Designing a minibinder against a Pif1-like 2B domain protein

The target is a DNA helicase Pif1-like 2B domain-containing protein from Plakobranchidae, possibly just one domain of it: MTYTSINRMVDDGQSVQFPVEFLNSIEISGLPPHCLQLKTGMPVMLMRSLKPPELINGTRCIVVSCTPNVAEVEIAAGAYKGQRHFIPRIPLEPFDTQLPFNFQRRQLPLRPCFGMTINN

The starting design is a 67-residue minibinder: SKEKERLYKAALELAKLLFKNGITIKKASKNVKTIMSKLKKNQGFTERQVIMIMFYFFKIMNELENQ

A model of the two together, with the target as the first chain:
């Protein structure tokens, strides 16, 4: 299942229009990707706190099922291991990027988590 | 800052080059991933720096097209 994000400038009366292709192309560590490819069994990491204490930023999960707008995940470790939760698309803004502009990405707050690669 | 000036100058040079060769904002937008990849690979900019360059680039291109 591929989840494409919806991106827009955070507009405070801004007259300059930036191409949506540019916003879609932004890949930074604080945001899930524009094209998020998920499949059952895939390890993922939660990128925002949705429901403390179970679902916090950094929670590691396994994908259980995918629908067009929601992914079901199972917590992979810790006190809540085995709990299943639905992860929806949410509005996300880049955190502390030092960019001269701001934008909103609507996406599942998940990214692939491949262990050793994540540690680098 | 010196970094912002360096990134703006890179964006200005890119915009001037593409504008002189008849490349529109639409064409640049369709090729944005390729342009960003070349900036990272050939010029050694970080991901954040490339994002800043492209932000300035599109601002400059808007000015050039709307003279």
């Amino acid at each position: 299942m591929t989840y494409t994000s919806i991106n827009r400038m955070v507009d405070d009366g801004q007259s300059v229009q930036f191409p949506v292709e540019f916003l879609n192309s932004i890949e930074i560590s604080g945001l899930p990707p524009h094209c998020l490819q998920l499949k059952t069994g895939m390890p993922v990491m939660l990128m925002r706190s949705l429901k403390p204490p179970e679902l916090i930023n950094g929670t590691r999960c396994i994908v259980v099922s995918c629908t067009p707008n929601v992914a079901e995940v199972e917590i992979a470790a810790g006190a809540y291991k085995g709990q299943r939760h639905f992860i929806p698309r949410i509005p996300l803004e880049p955190f502390d990027t030092q960019l001269p502009f701001n934008f909103q990405r609507r996406q599942l707050p998940l990214r692939p988590c491949f262990g050793m690669t994540i540690n680098n | 800052s010196k970094e912002k000036e360096r990134l703006y100058k890179a964006a200005l040079e890119l915009a001037k080059l593409l504008f002189k060769n008849g490349i529109t904002i639409k064409k640049a937008s369709k090729n944005v991933k390729t342009i960003m990849s070349k900036l990272k690979k050939n010029q050694g900019f970080t991901e954040r720096q490339v994002i800043m360059i492209m932000f300035y680039f599109f601002k400059i291109m808007n000015e050039l097209e709307n003279q």

The site is largely hydrophobic. It joins a target helix bearing E21, F22 and S25 with loops bearing F18, P19, I26, L99, P100 and F101. The binder meets it with S29 and V32 from helix 2, and I51, M52, M54, F55, F58 and K59 from helix 3.

Nothing here has been made or tested, and all structures and binding effects are predictions. Each candidate is compared with the parent sequence, meaning the best design so far.

Q: Does binding survive F55→I intact?

A: No, it is predicted to weaken. Isoleucine keeps the ring's contacts with target F18, F22, P100 and F101, but binder I51 loses target F22 and F101. The ring may support the packing of its neighbour.

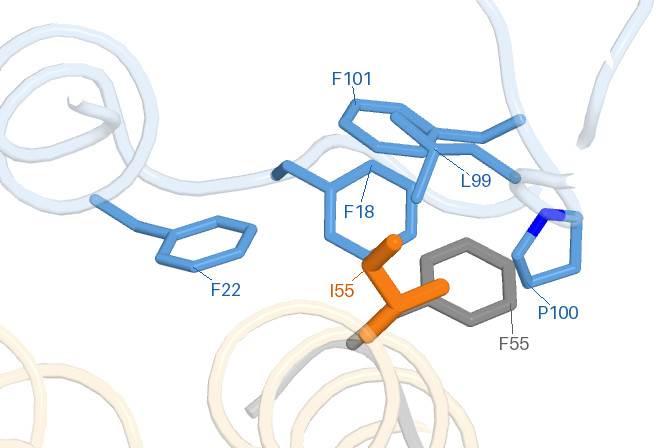
F55→I beside target F18, F22, L99, P100 and F101, with the old side chain gray, the new one orange and target residues blue. Here and below, any dashes link polar atoms that lie close in one sampled model; only those that persist from model to model count as bonds in the text.

Q: Assume S29→R is introduced. Is binding predicted to drop?

A: Yes, it is. Serine rests against target P19, whereas the arginine candidate has no reliable modelled placement. A long, charged side chain may be hard to fit here.

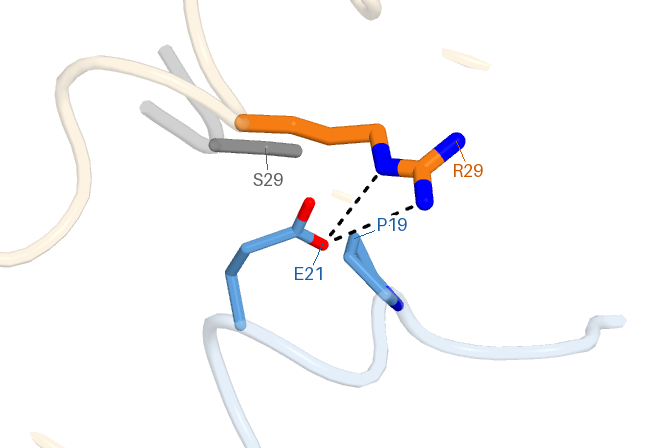
S29→R near target P19 and E21.

Q: Is M36→L likely to make the binder stickier?

A: No, it is predicted to be less sticky. This helix 2 methionine only grazes target F22 and S25, and the candidate's binding position is uncertain. Such faint contacts do not explain the loss.

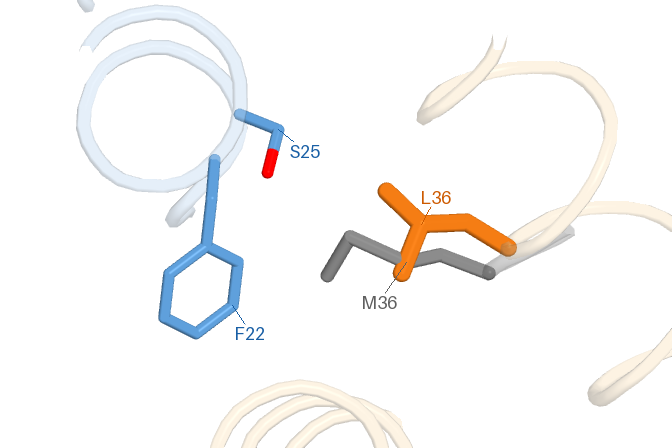
M36→L beside target F22 and S25.

Q: Is the candidate with V32→P and N62→K worse at binding than the parent sequence?

A: Yes, it is computed to be worse. Valine lies against target E21 and F22, while the helix 3 asparagine brushes target V16 and Q17. No dependable complex emerges afterwards. Proline may disrupt helix 2, but either substitution could contribute.

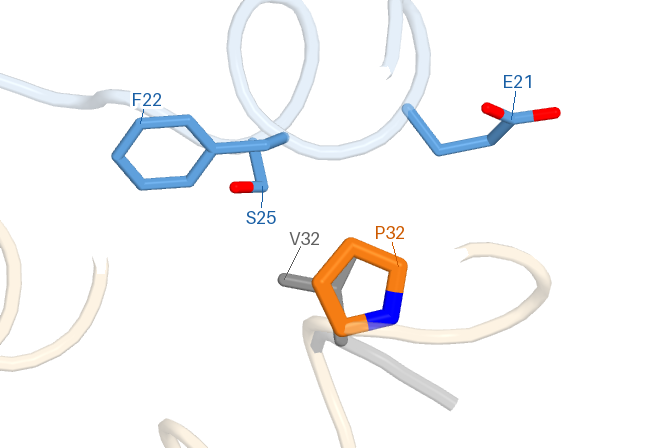
V32→P with target E21, F22 and S25.

Q: Does binding survive F55→W intact?

A: No, predicted binding weakens. Tryptophan still meets target F18, P100 and F101 but loses F22. Being aromatic is apparently not enough, and the larger double ring may fit less well.

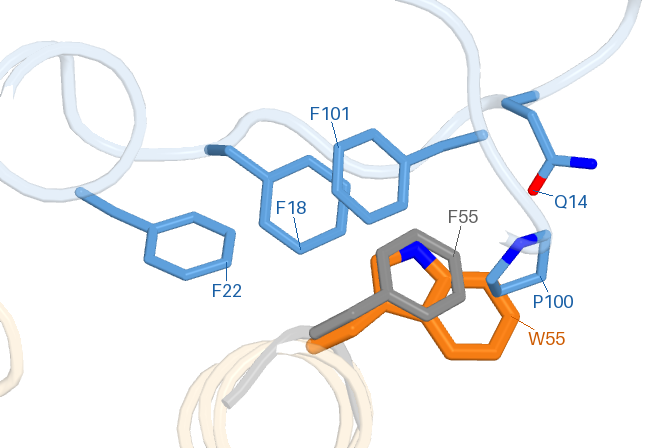
F55→W among target Q14, F18, F22, P100 and F101.

Q: Suppose E47→W is introduced. Is binding expected to drop?

A: Yes, a drop is predicted. The helix 3 glutamate hardly reaches target E27, and tryptophan only skims target S25 and E27. It probably adds a large hydrophobic surface with little to bury it against.

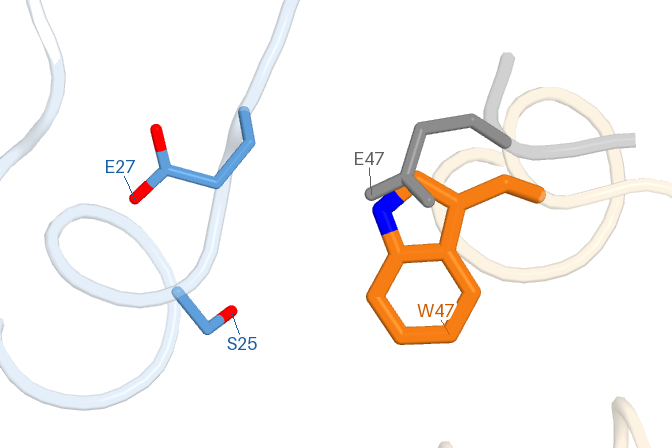
E47→W near target S25 and E27.

Q: Are S29→Y and I51→Y together likely to make the binder stickier?

A: No, less sticky is the prediction. Serine contacts target P19, and isoleucine nestles among target F22, I26, L99 and F101. The candidate cannot be placed with confidence. Crowding is plausible at either position, and the pair cannot tell us which matters.

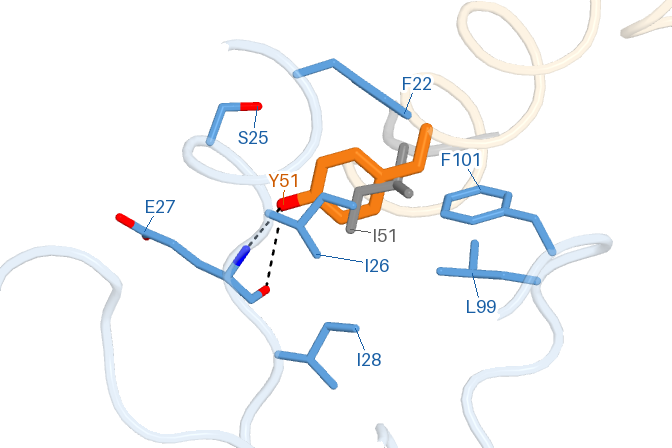
I51→Y with target F22, S25, I26, E27, I28, L99 and F101.

Q: Is the candidate with V32→S and F58→D worse than the parent sequence?

A: Yes, its predicted binding is far worse. Valine covers target E21 and F22, and phenylalanine covers target F18, P19 and F22. Their replacements yield no trustworthy arrangement. Putting small polar or charged groups against this oily patch likely costs hydrophobic packing, though each substitution's share is unknown.

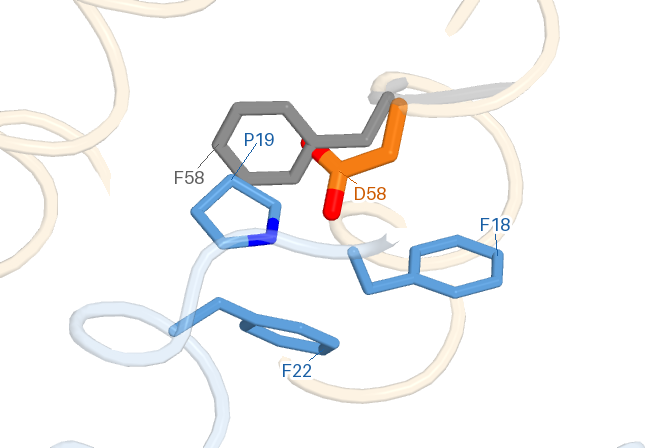
F58→D, laid onto the parent sequence's pose, with target F18, P19 and F22.

Q: Does binding survive V32→I intact?

A: Yes, and it is predicted to improve. Isoleucine retains target E21 and F22 and also reaches S25, while binder S29 gains target E21. One extra carbon seems to fill spare room along the target helix. V32→I enters the parent sequence.

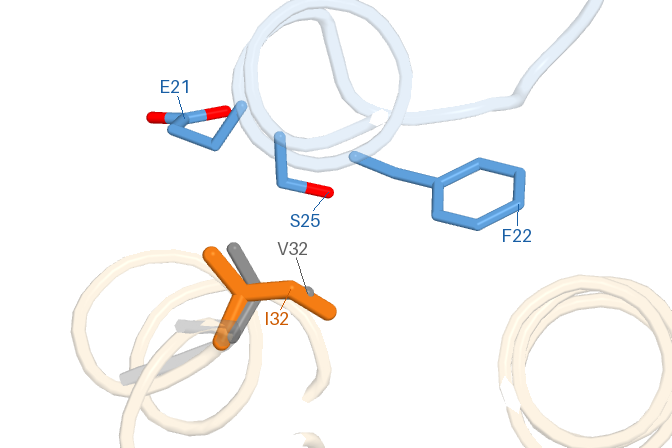
V32→I beside target E21, F22 and S25.

Q: Assume E47→Q and F55→Y are introduced. Is binding predicted to drop?

A: No, it is predicted to rise. Tyrosine keeps the packing against target F18, F22, P100 and F101 and adds a hydrogen bond to target Q14. Binder Y56 now meets target P100, and binder N62 hydrogen-bonds to the backbone of target Q17.

Glutamine only brushes target S25 and E27, but removing a negative charge near that glutamate may ease repulsion. Neither substitution can claim the credit alone, and both are carried forward.

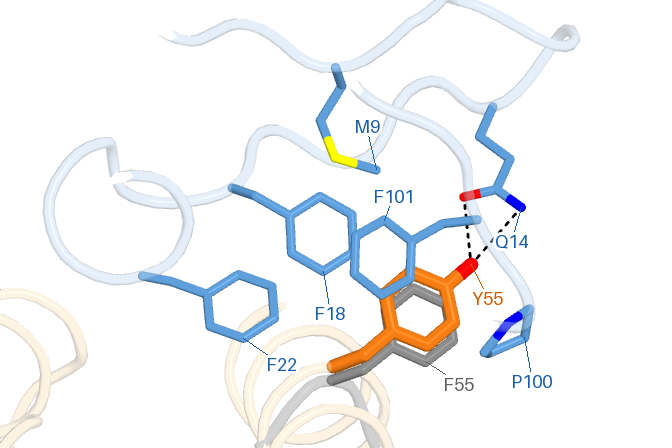
F55→Y among target M9, Q14, F18, F22, P100 and F101.

Q: Is Y55→L likely to make the binder stickier?

A: No, it is predicted to be far less sticky, with no convincing bound position. Leucine lacks both the hydroxyl that bonds to target Q14 and the ring that lies among target F18, F22, P100 and F101. As with isoleucine, hydrophobicity alone appears insufficient.

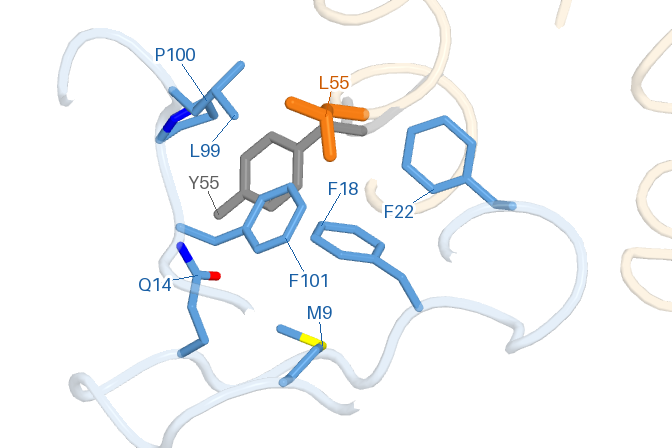
Y55→L with target M9, Q14, F18, F22, L99, P100 and F101.

Q: Is the F58→Y candidate worse at binding than the parent sequence?

A: Yes, it is computed to be far worse. The ring still touches target F18, P19 and F22, but binder Y55 loses target F22, binder Y56 loses target P100, and binder N62 loses its hydrogen bond. Accommodating the hydroxyl may shift helix 3.

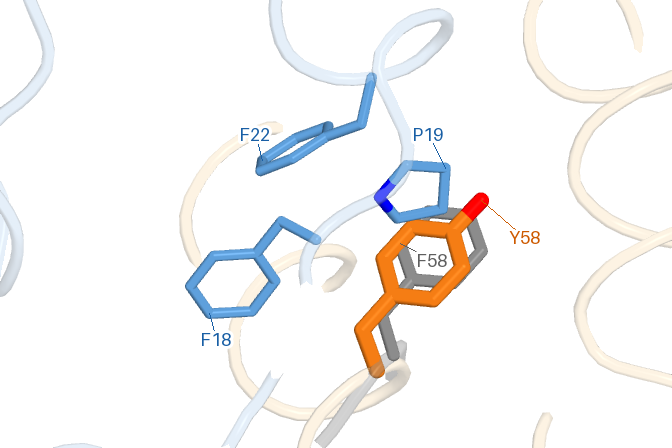
F58→Y beside target F18, P19 and F22.

Q: Does binding survive S29→G intact?

A: Yes, and predicted binding improves. Serine presses on target P19 and E21, which glycine scarcely touches. Binder I25 now reaches target P19, although binder Y55 loses target F22. Glycine usually costs helix stability, but here it may let helix 2 settle closer. S29→G joins the parent sequence.

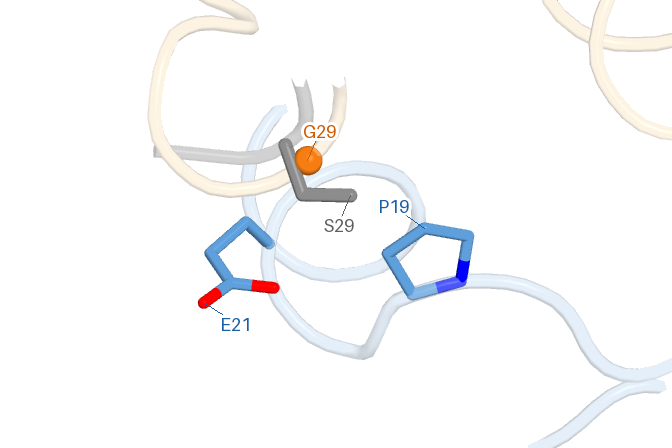
S29→G near target P19 and E21.

Q: Suppose I32→L and F58→V are introduced. Is binding predicted to drop?

A: Yes, a large drop is predicted. Leucine keeps target E21 and F22, while valine keeps target F18 and P19 but misses F22. Binder M36 gains target S25, yet binder Y56 and K59 lose target P100 and F18 respectively, and the hydrogen bond from binder N62 disappears. The missing ring is a plausible cause, but leucine may contribute too.

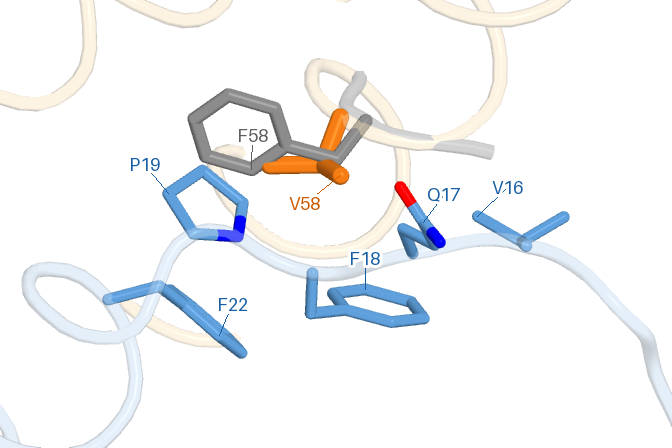
F58→V with target V16, Q17, F18, P19 and F22.

Q: Is M52→V likely to make the binder stickier?

A: No, predicted binding is about unchanged. Both side chains sit against target P100, which may be all this position needs, although binder I51 loses target L99. The parent sequence keeps methionine.

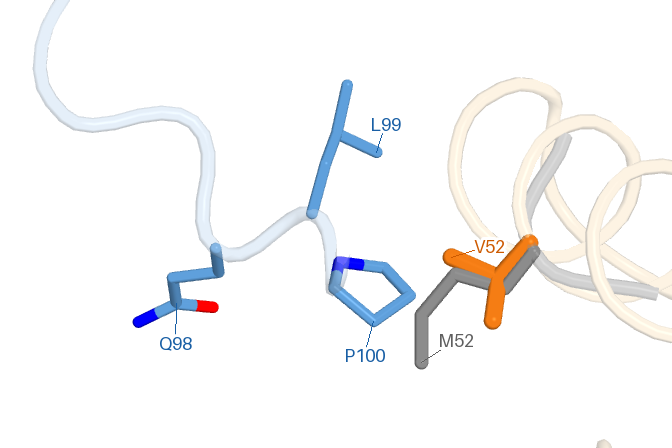
M52→V beside target Q98, L99 and P100.

Q: Is the G29→Y candidate worse at binding than the parent sequence?

A: Yes, it is predicted to be far worse. Tyrosine leans on target P19, which glycine only grazes. Binder M36 gains target F22 and S25, and binder Q47 hydrogen-bonds to the backbone of target S25. However, binder I25 loses target P19, binder Y56 loses target P100, and binder N62 loses its bond to target Q17. The bulky ring probably tilts the binder, so new contacts need not mean a better fit.

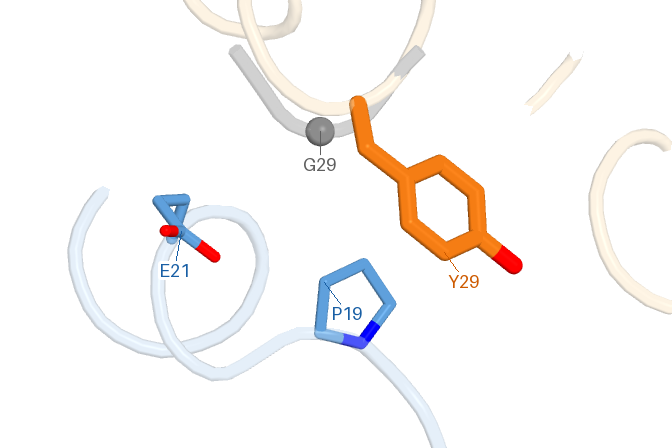
G29→Y near target P19 and E21.

The best design carries S29→G, V32→I, E47→Q and F55→Y, and is predicted to bind far better than the start, with a confidently modelled interface: SKEKERLYKAALELAKLLFKNGITIKKAGKNIKTIMSKLKKNQGFTQRQVIMIMYYFFKIMNELENQ

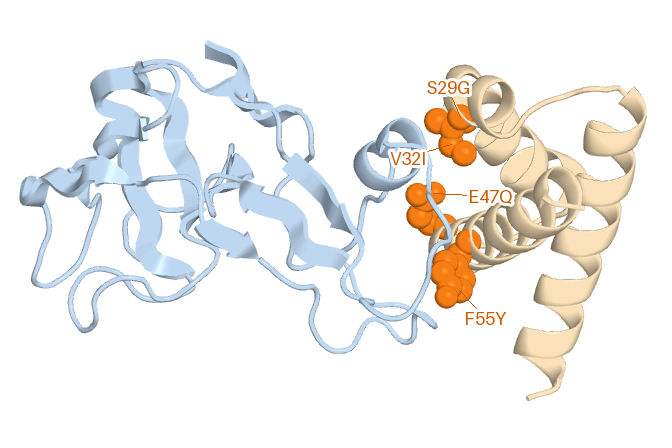
The whole final complex, with the target pale blue, the binder pale orange and side chains that differ from the start as orange spheres.

What does this target want? The predictions favor a hydrophobic face over target F18, P19, F22, P100 and F101, carried by binder I32, I51, Y55 and F58. Binder I25, M52, M54, Y56 and K59 add packing, and N62 bonds to the target backbone.

On the binder, they favor phenylalanine at 58, isoleucine at 32, glycine at 29, and tyrosine at 55 together with glutamine at 47. In the final model that tyrosine contacts target M9, F18, P100 and F101 without the Q14 hydrogen bond, so that bond may be dispensable. Position 52 accepts methionine or valine.

The predictions disfavor bulk at 29, leucine at 36, tryptophan at 47, isoleucine, leucine or tryptophan at 55, and even an added hydroxyl at 58. Proline, serine or leucine at 32, tyrosine at 51, aspartate or valine at 58 and lysine at 62 also deserve caution, though that evidence comes only from paired substitutions.